# Designing a nanobody against a TNase-like domain-containing protein

The target, a TNase-like domain-containing protein from Actinomycetota: MARRLVGLLLLLASCSAHQVQLTVQAPATFSSEPGGYEDVTVIRVIDGDTVEVRIEAVTPGPGAGFGEVGEEHRVRLIGIDTPETVKPASPVECFGKEASAAAEALLGGQQVRLVKDVEEVDGFERLLRYVYIGDELANARLVANGYAHAYTYPPNVRHSQLFVQLEHDARVGNRGLWSADTCNGED

The starting nanobody, numbered sequentially along its chain: QVQLVETGGGLVQAGGSLRLSCAASGNTFIIIFMGWYRQAPGKQRELVAAIMPGGETYYADSVQGRFTISRDNAKNAVYLQMNSLTPEDTAVYFCNALFFTSRSSRGQEHYWGQGTQVTVSS

The predicted pose of the binder on its target:
């Protein structure tokens, strides 16, 4: 009597992390900027609205800051606010890890252009910048896909009306954090 | 809801002065950023002056030294003193107030006045 070996096929339950959805494109607004920018490499994504960069080149003009080639800086994305993930003594907010993953997918290791508005740095010495992948405004793409709130803080308001509209569109489209399946607009 | 009431626009000759006023009414217990924007025909709306919660002020380069923003906290009012006016200052001027809701500092609501015409003739 030959014993049949019954191979137990274990079906591994796929615990899929939230898939990043960046299908809504942001406007190509780079050509409307006032001139001047910094070419940078994104070294690290810290969270959904904060990256670390190395400055590779500077094109002079109103959109360029005081950073010099070879310097490494933290950059805070102007006009948006993502759910918190890494702030000490703060709980991880709903959709915070998903927003960080979206920023990583969008910006991680990329060469991008930085454009300043009015202020060089915030109170934490982070560069305040719009971030461009080619002509597309990455700040806006995160809002449009429901990974960030619009966040207006004068005087850095050059794109604030765009961000407010994109947040509205993301909310009525139930995208990202606005979906009932995720956060239902709650943080 | 918050309502913004604007006054003080009009026609003025070049070199003249105007004072714009904007008062917020309604529930105003939330931290407020208040400011003035303007929109000339065929142009995008631009921030002209703002006053931060801590009293720090911002001015667009085109108005620096000629315009002064000020605030009366007791009245929830903001004022724009416009001196040495030129025809390039001709625009609709809008008061804007930005409120943080009770949900979080991220919950922001924008309120706009109806706009007031400023016309500077040569």
């Amino acid at each position: 009597m030959a014993r049949r070996l019954v191979g137990l096929l274990l079906l591994l339950a796929s615990c899929s992390a939230h898939q990043v959805q960046l299908t809504v494109q942001a406007p190509a607004t780079f050509s409307s900027e006032p001139g001047g920018y910094e070419d940078v490499t994104v070294i690290r994504v810290i969270d959904g609205d904060t990256v670390e960069v190395r400055i590779e080149a500077v094109t002079p003009g109103p959109g360029a800051g005081f950073g010099e080639v070879g310097e490494e800086h933290r950059v805070r994305l102007i006009g948006i606010d993502t759910p918190e993930t890494v702030k000490p003594a703060s709980p991880v907010e709903c959709f915070g890890k998903e927003a960080s993953a979206a920023a990583e997918a969008l910006l991680g290791g990329q060469q991008v252009r930085l454009v300043k508005d009015v202020e060089e740095v915030d109170g934490f010495e982070r560069l305040l910048r719009y971030v461009y992948i080619g002509d597309e405004l990455a700040n806006a793409r995160l809002v449009a896909n429901g990974y960030a709130h619009a966040y207006t803080y004068p005087p850095n308001v050059r794109h604030s009306q765009l961000f407010v509209q994109l947040e509205h569109d993301a909310r009525v489209g139930n995208r990202g954090l606005w979906s009932a399946d995720t956060c239902n607009g709650e943080d | 809801q918050v309502q913004l009431v604007e006054t003080g626009g009009g026609l003025v000759q070049a070199g003249g002065s105007l004072r714009l006023s904007c008062a917020a009414s309604g529930n105003t217990f939330i931290i407020i950023f208040m400011g003035w924007y303007r929109q000339a025909p065929g142009k995008q709306r631009e921030l002209v002056a703002a006053i931060m919660p801590g009293g720090e002020t911002y001015y667009a380069d085109s108005v620096q030294g000629r315009f002064t923003i000020s605030r009366d906290n007791a009245k929830n009012a903001v004022y724009l003193q416009m001196n040495s006016l030129t025809p390039e200052d001709t625009a609709v001027y809008f008061c804007n107030a930005l409120f943080f809701t009770s949900r979080s500092s991220r919950g922001q609501e924008h309120y706009w006045g109806q706009g007031t015409q400023v016309t500077v003739s040569s």

All structures and binding effects here are computed estimates that only experiments could confirm.

## The CDR loops against the target

Problem: A variant combines Y58W, R103H and R106L. Binder Y58 rests on target V118 and P155, R103 has no steady partner, and R106 touches target H149 and forms salt bridges with D81, E93 and D187. What are these edits likely to do to binding?

Solution: Likely diminish it greatly, with no reliable pose emerging. Leucine cannot pair with acidic groups, so R106L is a plausible culprit, though it is not tested alone. The starting design remains the reference.

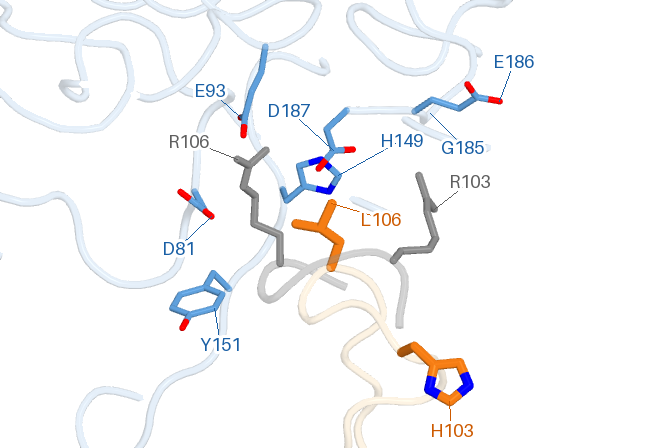
R106L and R103H, overlaid on the earlier pose near target D81, E93 and D187, with old side chains gray, new ones orange and target residues blue. The close-ups each come from a single predicted structure, whose polar contacts are dashed; the text counts only contacts that most of the models share.

Problem: Consider F33Y, Y58R, F100L and S105F. F33 lies against target Y153 and P154, Y58 against V118 and P155, and F100 against Y151, which S105 grazes. What consequence do they have for binding?

Solution: Predicted binding becomes much weaker, and the binder cannot be placed confidently. Three aromatic contacts change together, so the blame cannot be divided.

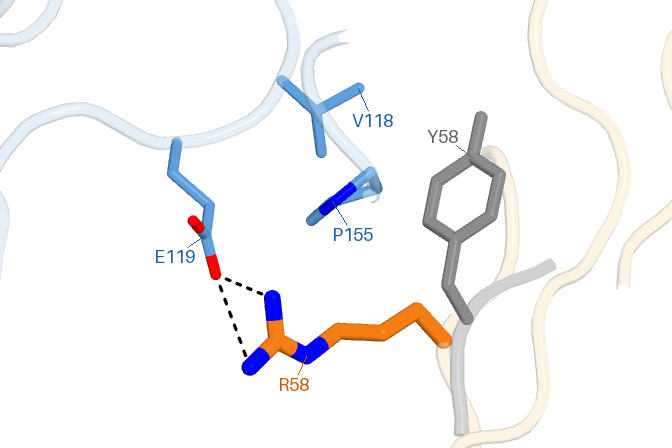
Y58R beside target V118, E119 and P155.

Problem: Take F33I, A50T, R106P and H110P. F33 and R106 have the partners just described, A50 brushes target P154, and H110 hydrogen-bonds to T152 and touches V164. What do these edits do to the strength of the complex?

Solution: They weaken the modelled complex severely, leaving its arrangement uncertain. The prolines remove polar side chains and may also distort CDR3.

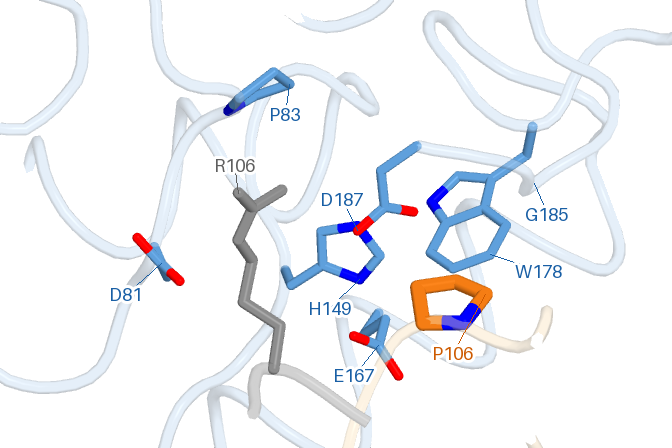
R106P overlaid on the earlier pose near target D81, H149 and D187.

Problem: F33N alone replaces the ring lying against target Y153 and P154. Would dropping it from the panel mean missing a better binder?

Solution: No, predicted binding declines sharply, with no dependable pose. A small amide probably cannot replace the ring's nonpolar surface in this setting.

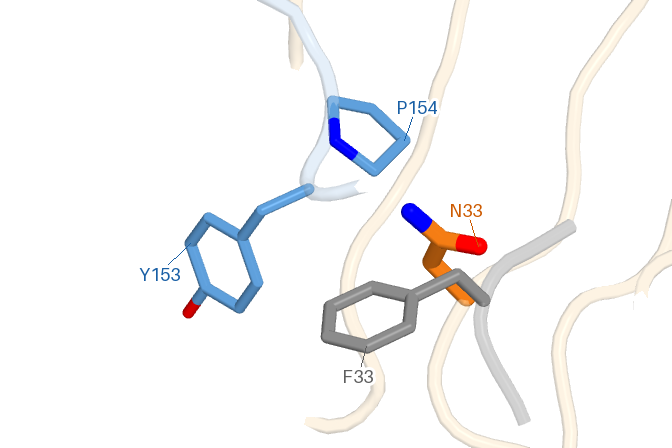
F33N overlaid on the earlier pose beside target Y153 and P154.

Problem: Now combine F33Y, Y58V, L98I and R106S. L98 touches target T152, F33 and Y58 cover the Y153–P155 stretch, and R106 holds its salt bridges. What is likely to happen to binding?

Solution: It likely falls steeply, and no convincing pose appears. Losing arginine's charge may matter, but the other edits cloud the explanation.

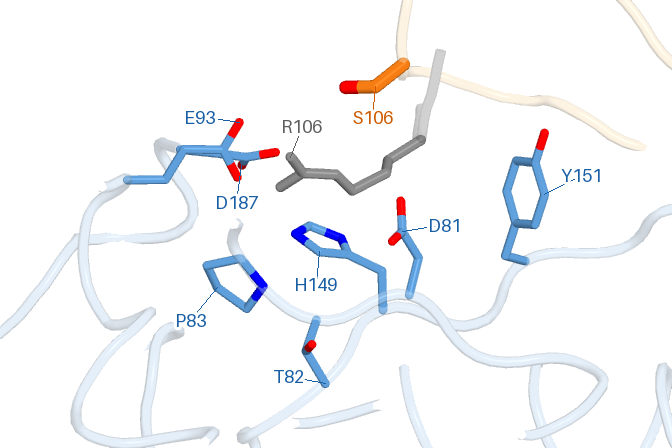
R106S overlaid on the earlier pose near target D81, E93 and D187.

## CDR3 and position 33 along the target's Y151–P154 stretch

Problem: F100P removes a CDR3 ring that leans on target Y151. What consequence does this have for binding?

Solution: Predicted binding becomes stronger, and this variant becomes the reference. P100 has no steady target contact, but binder S105 gains hydrogen bonds to target D187, and R106 trades its D187 salt bridge for one with E84. Proline may help by reshaping the loop.

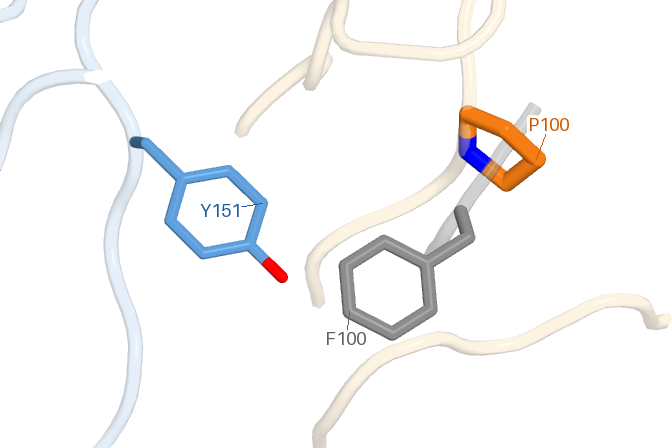
F100P beside target Y151.

Problem: F33N returns on this reference, where F33 touches target P154. What does it do to the strength of the complex?

Solution: Again it greatly weakens the modelled complex, and the pose is unreliable. P100 evidently does not compensate for the missing ring.

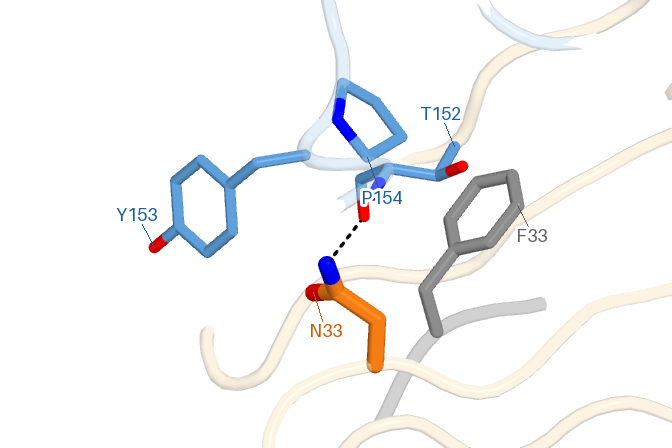
F33N beside target T152, Y153 and P154.

Problem: F33N now comes with S104R and H110M. F33 touches target P154, S104 hydrogen-bonds to D187, and H110 contacts T152 and V164. Would skipping this variant mean missing a better binder?

Solution: Yes, it is predicted to bind better, and it becomes the reference. The pose shifts. N33 hydrogen-bonds to the backbone of target T152, R104 forms a salt bridge with E186, and M110 lies along the helix at S160, Q161 and V164. Binder M52 and E56 also reach target Y153, while S105 swaps D187 for the G185 backbone. Asparagine seems to suit position 33 only with these companions, whose separate contributions are unknown.

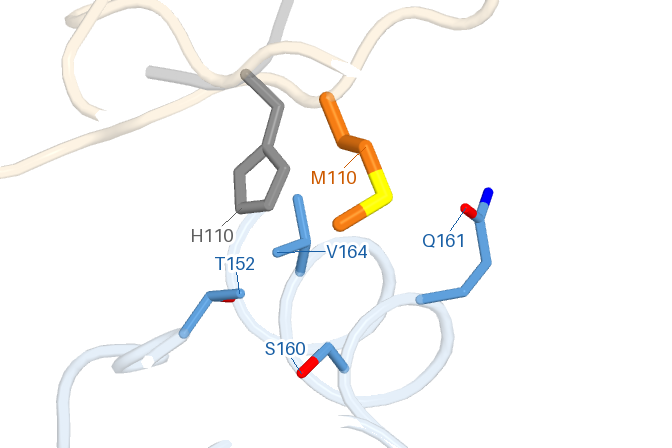
H110M among target T152, S160, Q161 and V164.

## CDR3 against the target's helix and acidic tail

Problem: Consider M52L, R106Y, Q108H and M110S. M52 touches target Y153 and P154, R106 pairs with D81, Q108 hydrogen-bonds to A150 and E167, and M110 lines the helix. What are they likely to do to binding?

Solution: Likely diminish it drastically, with no trustworthy pose. Several anchors change at once, and none can be singled out.

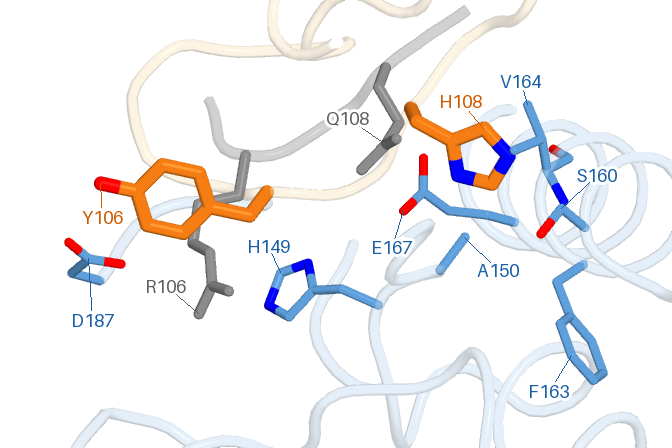
R106Y and Q108H overlaid on the earlier pose near target H149, A150, E167 and D187.

Problem: T101L enlarges a residue that only skims target R171. What consequence does it have for binding?

Solution: Essentially none is predicted, so the reference stays. L101 nestles against target R171 and W178, but nearby hydrogen bonds are both gained and lost, perhaps offsetting the added packing.

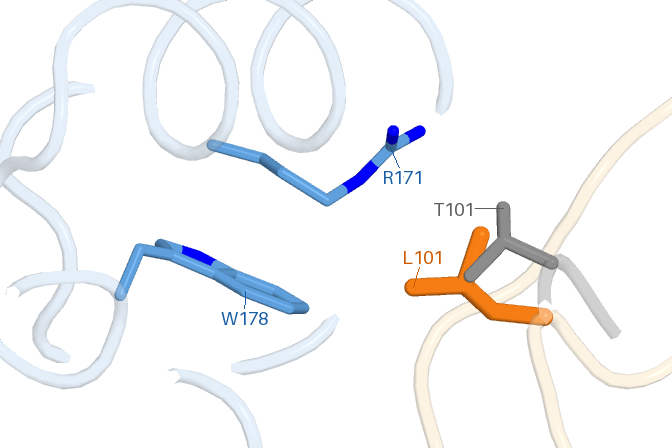
T101L beside target R171 and W178.

Problem: M110I alters the side chain lying along target S160, Q161 and V164. What does it do to the strength of the complex?

Solution: It weakens the modelled complex greatly, and no firm pose remains. Both residues are hydrophobic, so shape probably matters: isoleucine is shorter and branches near the backbone, whereas methionine can bend along the helix.

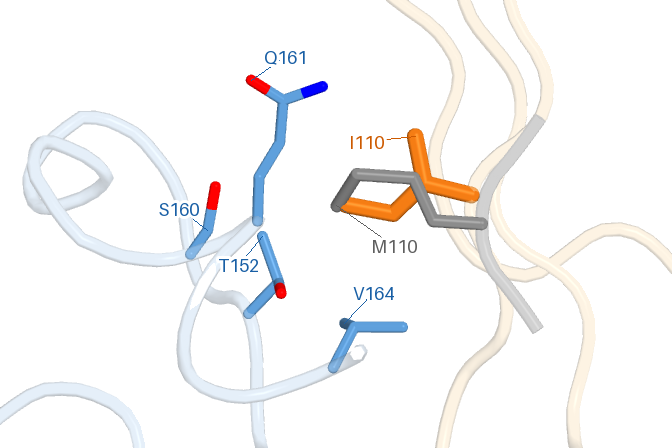
M110I near target S160, Q161 and V164.

Problem: T101N puts an amide where threonine grazes target R171. Would leaving it out mean missing a better binder?

Solution: No, predicted binding collapses and the pose becomes uncertain. The slight original contact does not explain this. Threonine and leucine both offer nonpolar methyl groups, which may suit the site better.

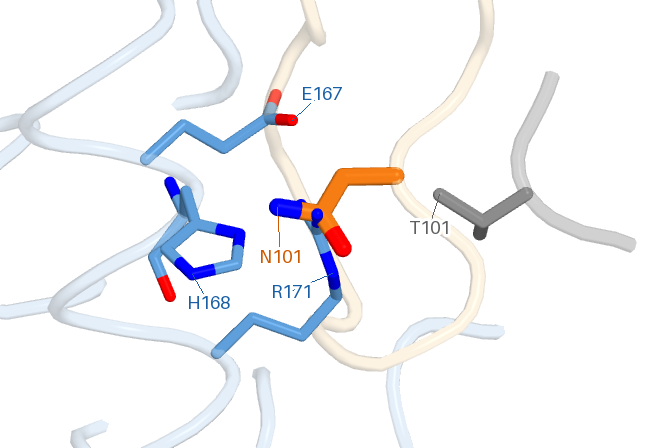
T101N overlaid on the earlier pose near target E167, H168 and R171.

Problem: G107W adds a large ring where glycine lightly touches target E167, R171 and W178. What is it likely to do to binding?

Solution: Likely diminish it greatly. W107 contacts and hydrogen-bonds to target H149 and D187, but the pose shifts. Binder N33 loses target T152, and M52 and E56 lose Y153. Accommodating the ring apparently costs more than its contacts return.

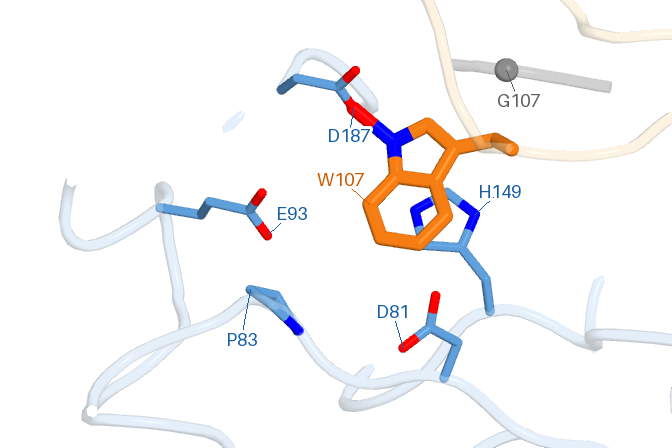
G107W near target H149 and D187, with the old binder overlaid on the new pose.

Problem: E109S shortens a residue that hydrogen-bonds to target H168 and forms a salt bridge with R171. What consequence follows for binding?

Solution: Predicted binding becomes weaker. S109 merely brushes target V164, and binder Y37, R106 and Q108 each lose a contact. Serine presumably lacks the reach and charge to hold this part of the helix.

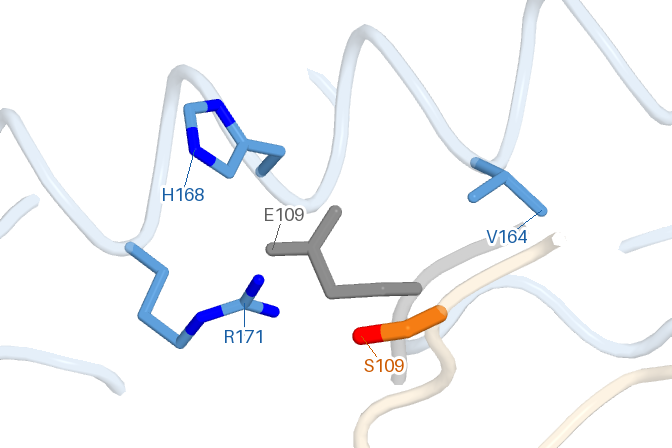
E109S near target V164, H168 and R171.

## CDR2 and CDR3 across the site

Problem: Y58L replaces the ring resting on target P155. What does it do to the strength of the complex?

Solution: It weakens the modelled complex severely, leaving no credible pose. Aromatic faces stack well against proline, and leucine probably cannot reproduce that fit.

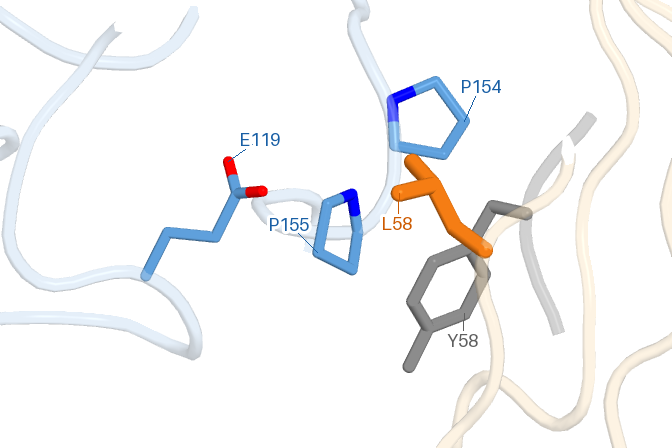
Y58L near target E119, P154 and P155.

Problem: Take P53S, L98I, P100R and T101L. P53 and P100 have no steady partners, L98 touches target T152, and T101 skims R171. Would dropping this variant mean missing a better binder?

Solution: Yes, it is predicted to bind better, and it becomes the reference. R100 forms a salt bridge with target D187, L101 meets R171 and W178, I98 keeps T152, and S53 has no lasting contact. The backbones of binder R104 and R106 also bond to target D187, although E109 loses H168. Since T101L alone changes little, the added charge is an attractive explanation, but it is not isolated.

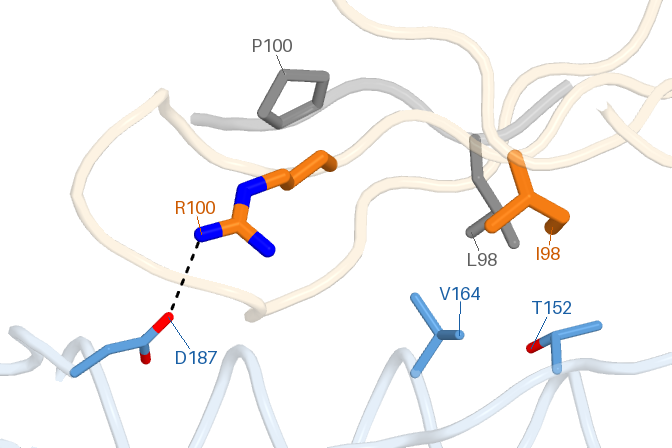
L98I and P100R with target T152, V164 and D187.

Problem: Consider Y58Q, I98L, S105A and G107Y. Y58 rests on target P155, I98 touches T152, S105 hydrogen-bonds to the G185 backbone, and G107 grazes H149, E167 and W178. What are they likely to do to binding?

Solution: Likely diminish it greatly, with no secure pose, so the reference stays. Losing the ring at 58 and adding bulk at 107 both echo earlier setbacks, and either could contribute.

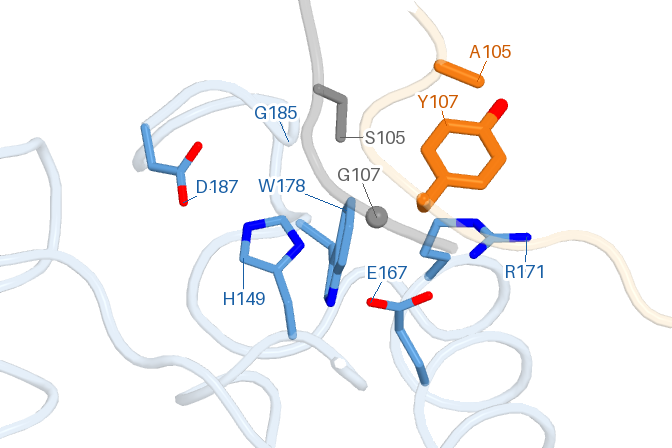
G107Y and S105A near target H149, W178, G185 and D187.

## What this target wants from a binder

The best design carries F33N, P53S, L98I, F100R, T101L, S104R and H110M. It is predicted to bind far better than the start, with a confidently modelled interface.

Its sequence: QVQLVETGGGLVQAGGSLRLSCAASGNTFIIINMGWYRQAPGKQRELVAAIMSGGETYYADSVQGRFTISRDNAKNAVYLQMNSLTPEDTAVYFCNAIFRLSRRSRGQEMYWGQGTQVTVSS

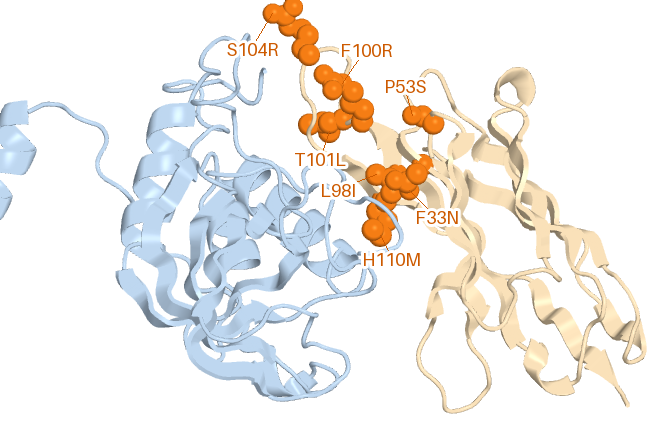
The final complex, with the target pale blue, the binder pale orange and side chains that differ from the start as orange spheres.

The predictions favor positive charge facing the target's acidic residues. Binder R100 pairs with target D187, R104 with E186, and R106 with D81, E93 and D187. Every variant replacing R106 fares badly, though each carries other edits too.

Along the target's T152–V157 stretch, they favor nonpolar cover from binder Y37, L47, M52, Y58 and I98, with hydrogen bonds from N33, E56 and Q108. N33 is favorable only in designs that also carry R104 and M110. Against the target's helix, they favor flexible methionine at binder position 110 and glutamate at 109, while 101 accepts threonine or leucine.

The edits to avoid are leucine in place of the ring at 58, asparagine at 101, a bulky ring at 107, serine at 109 and isoleucine at 110. A new contact is worth pursuing when the rest of the modelled interface can keep its hold.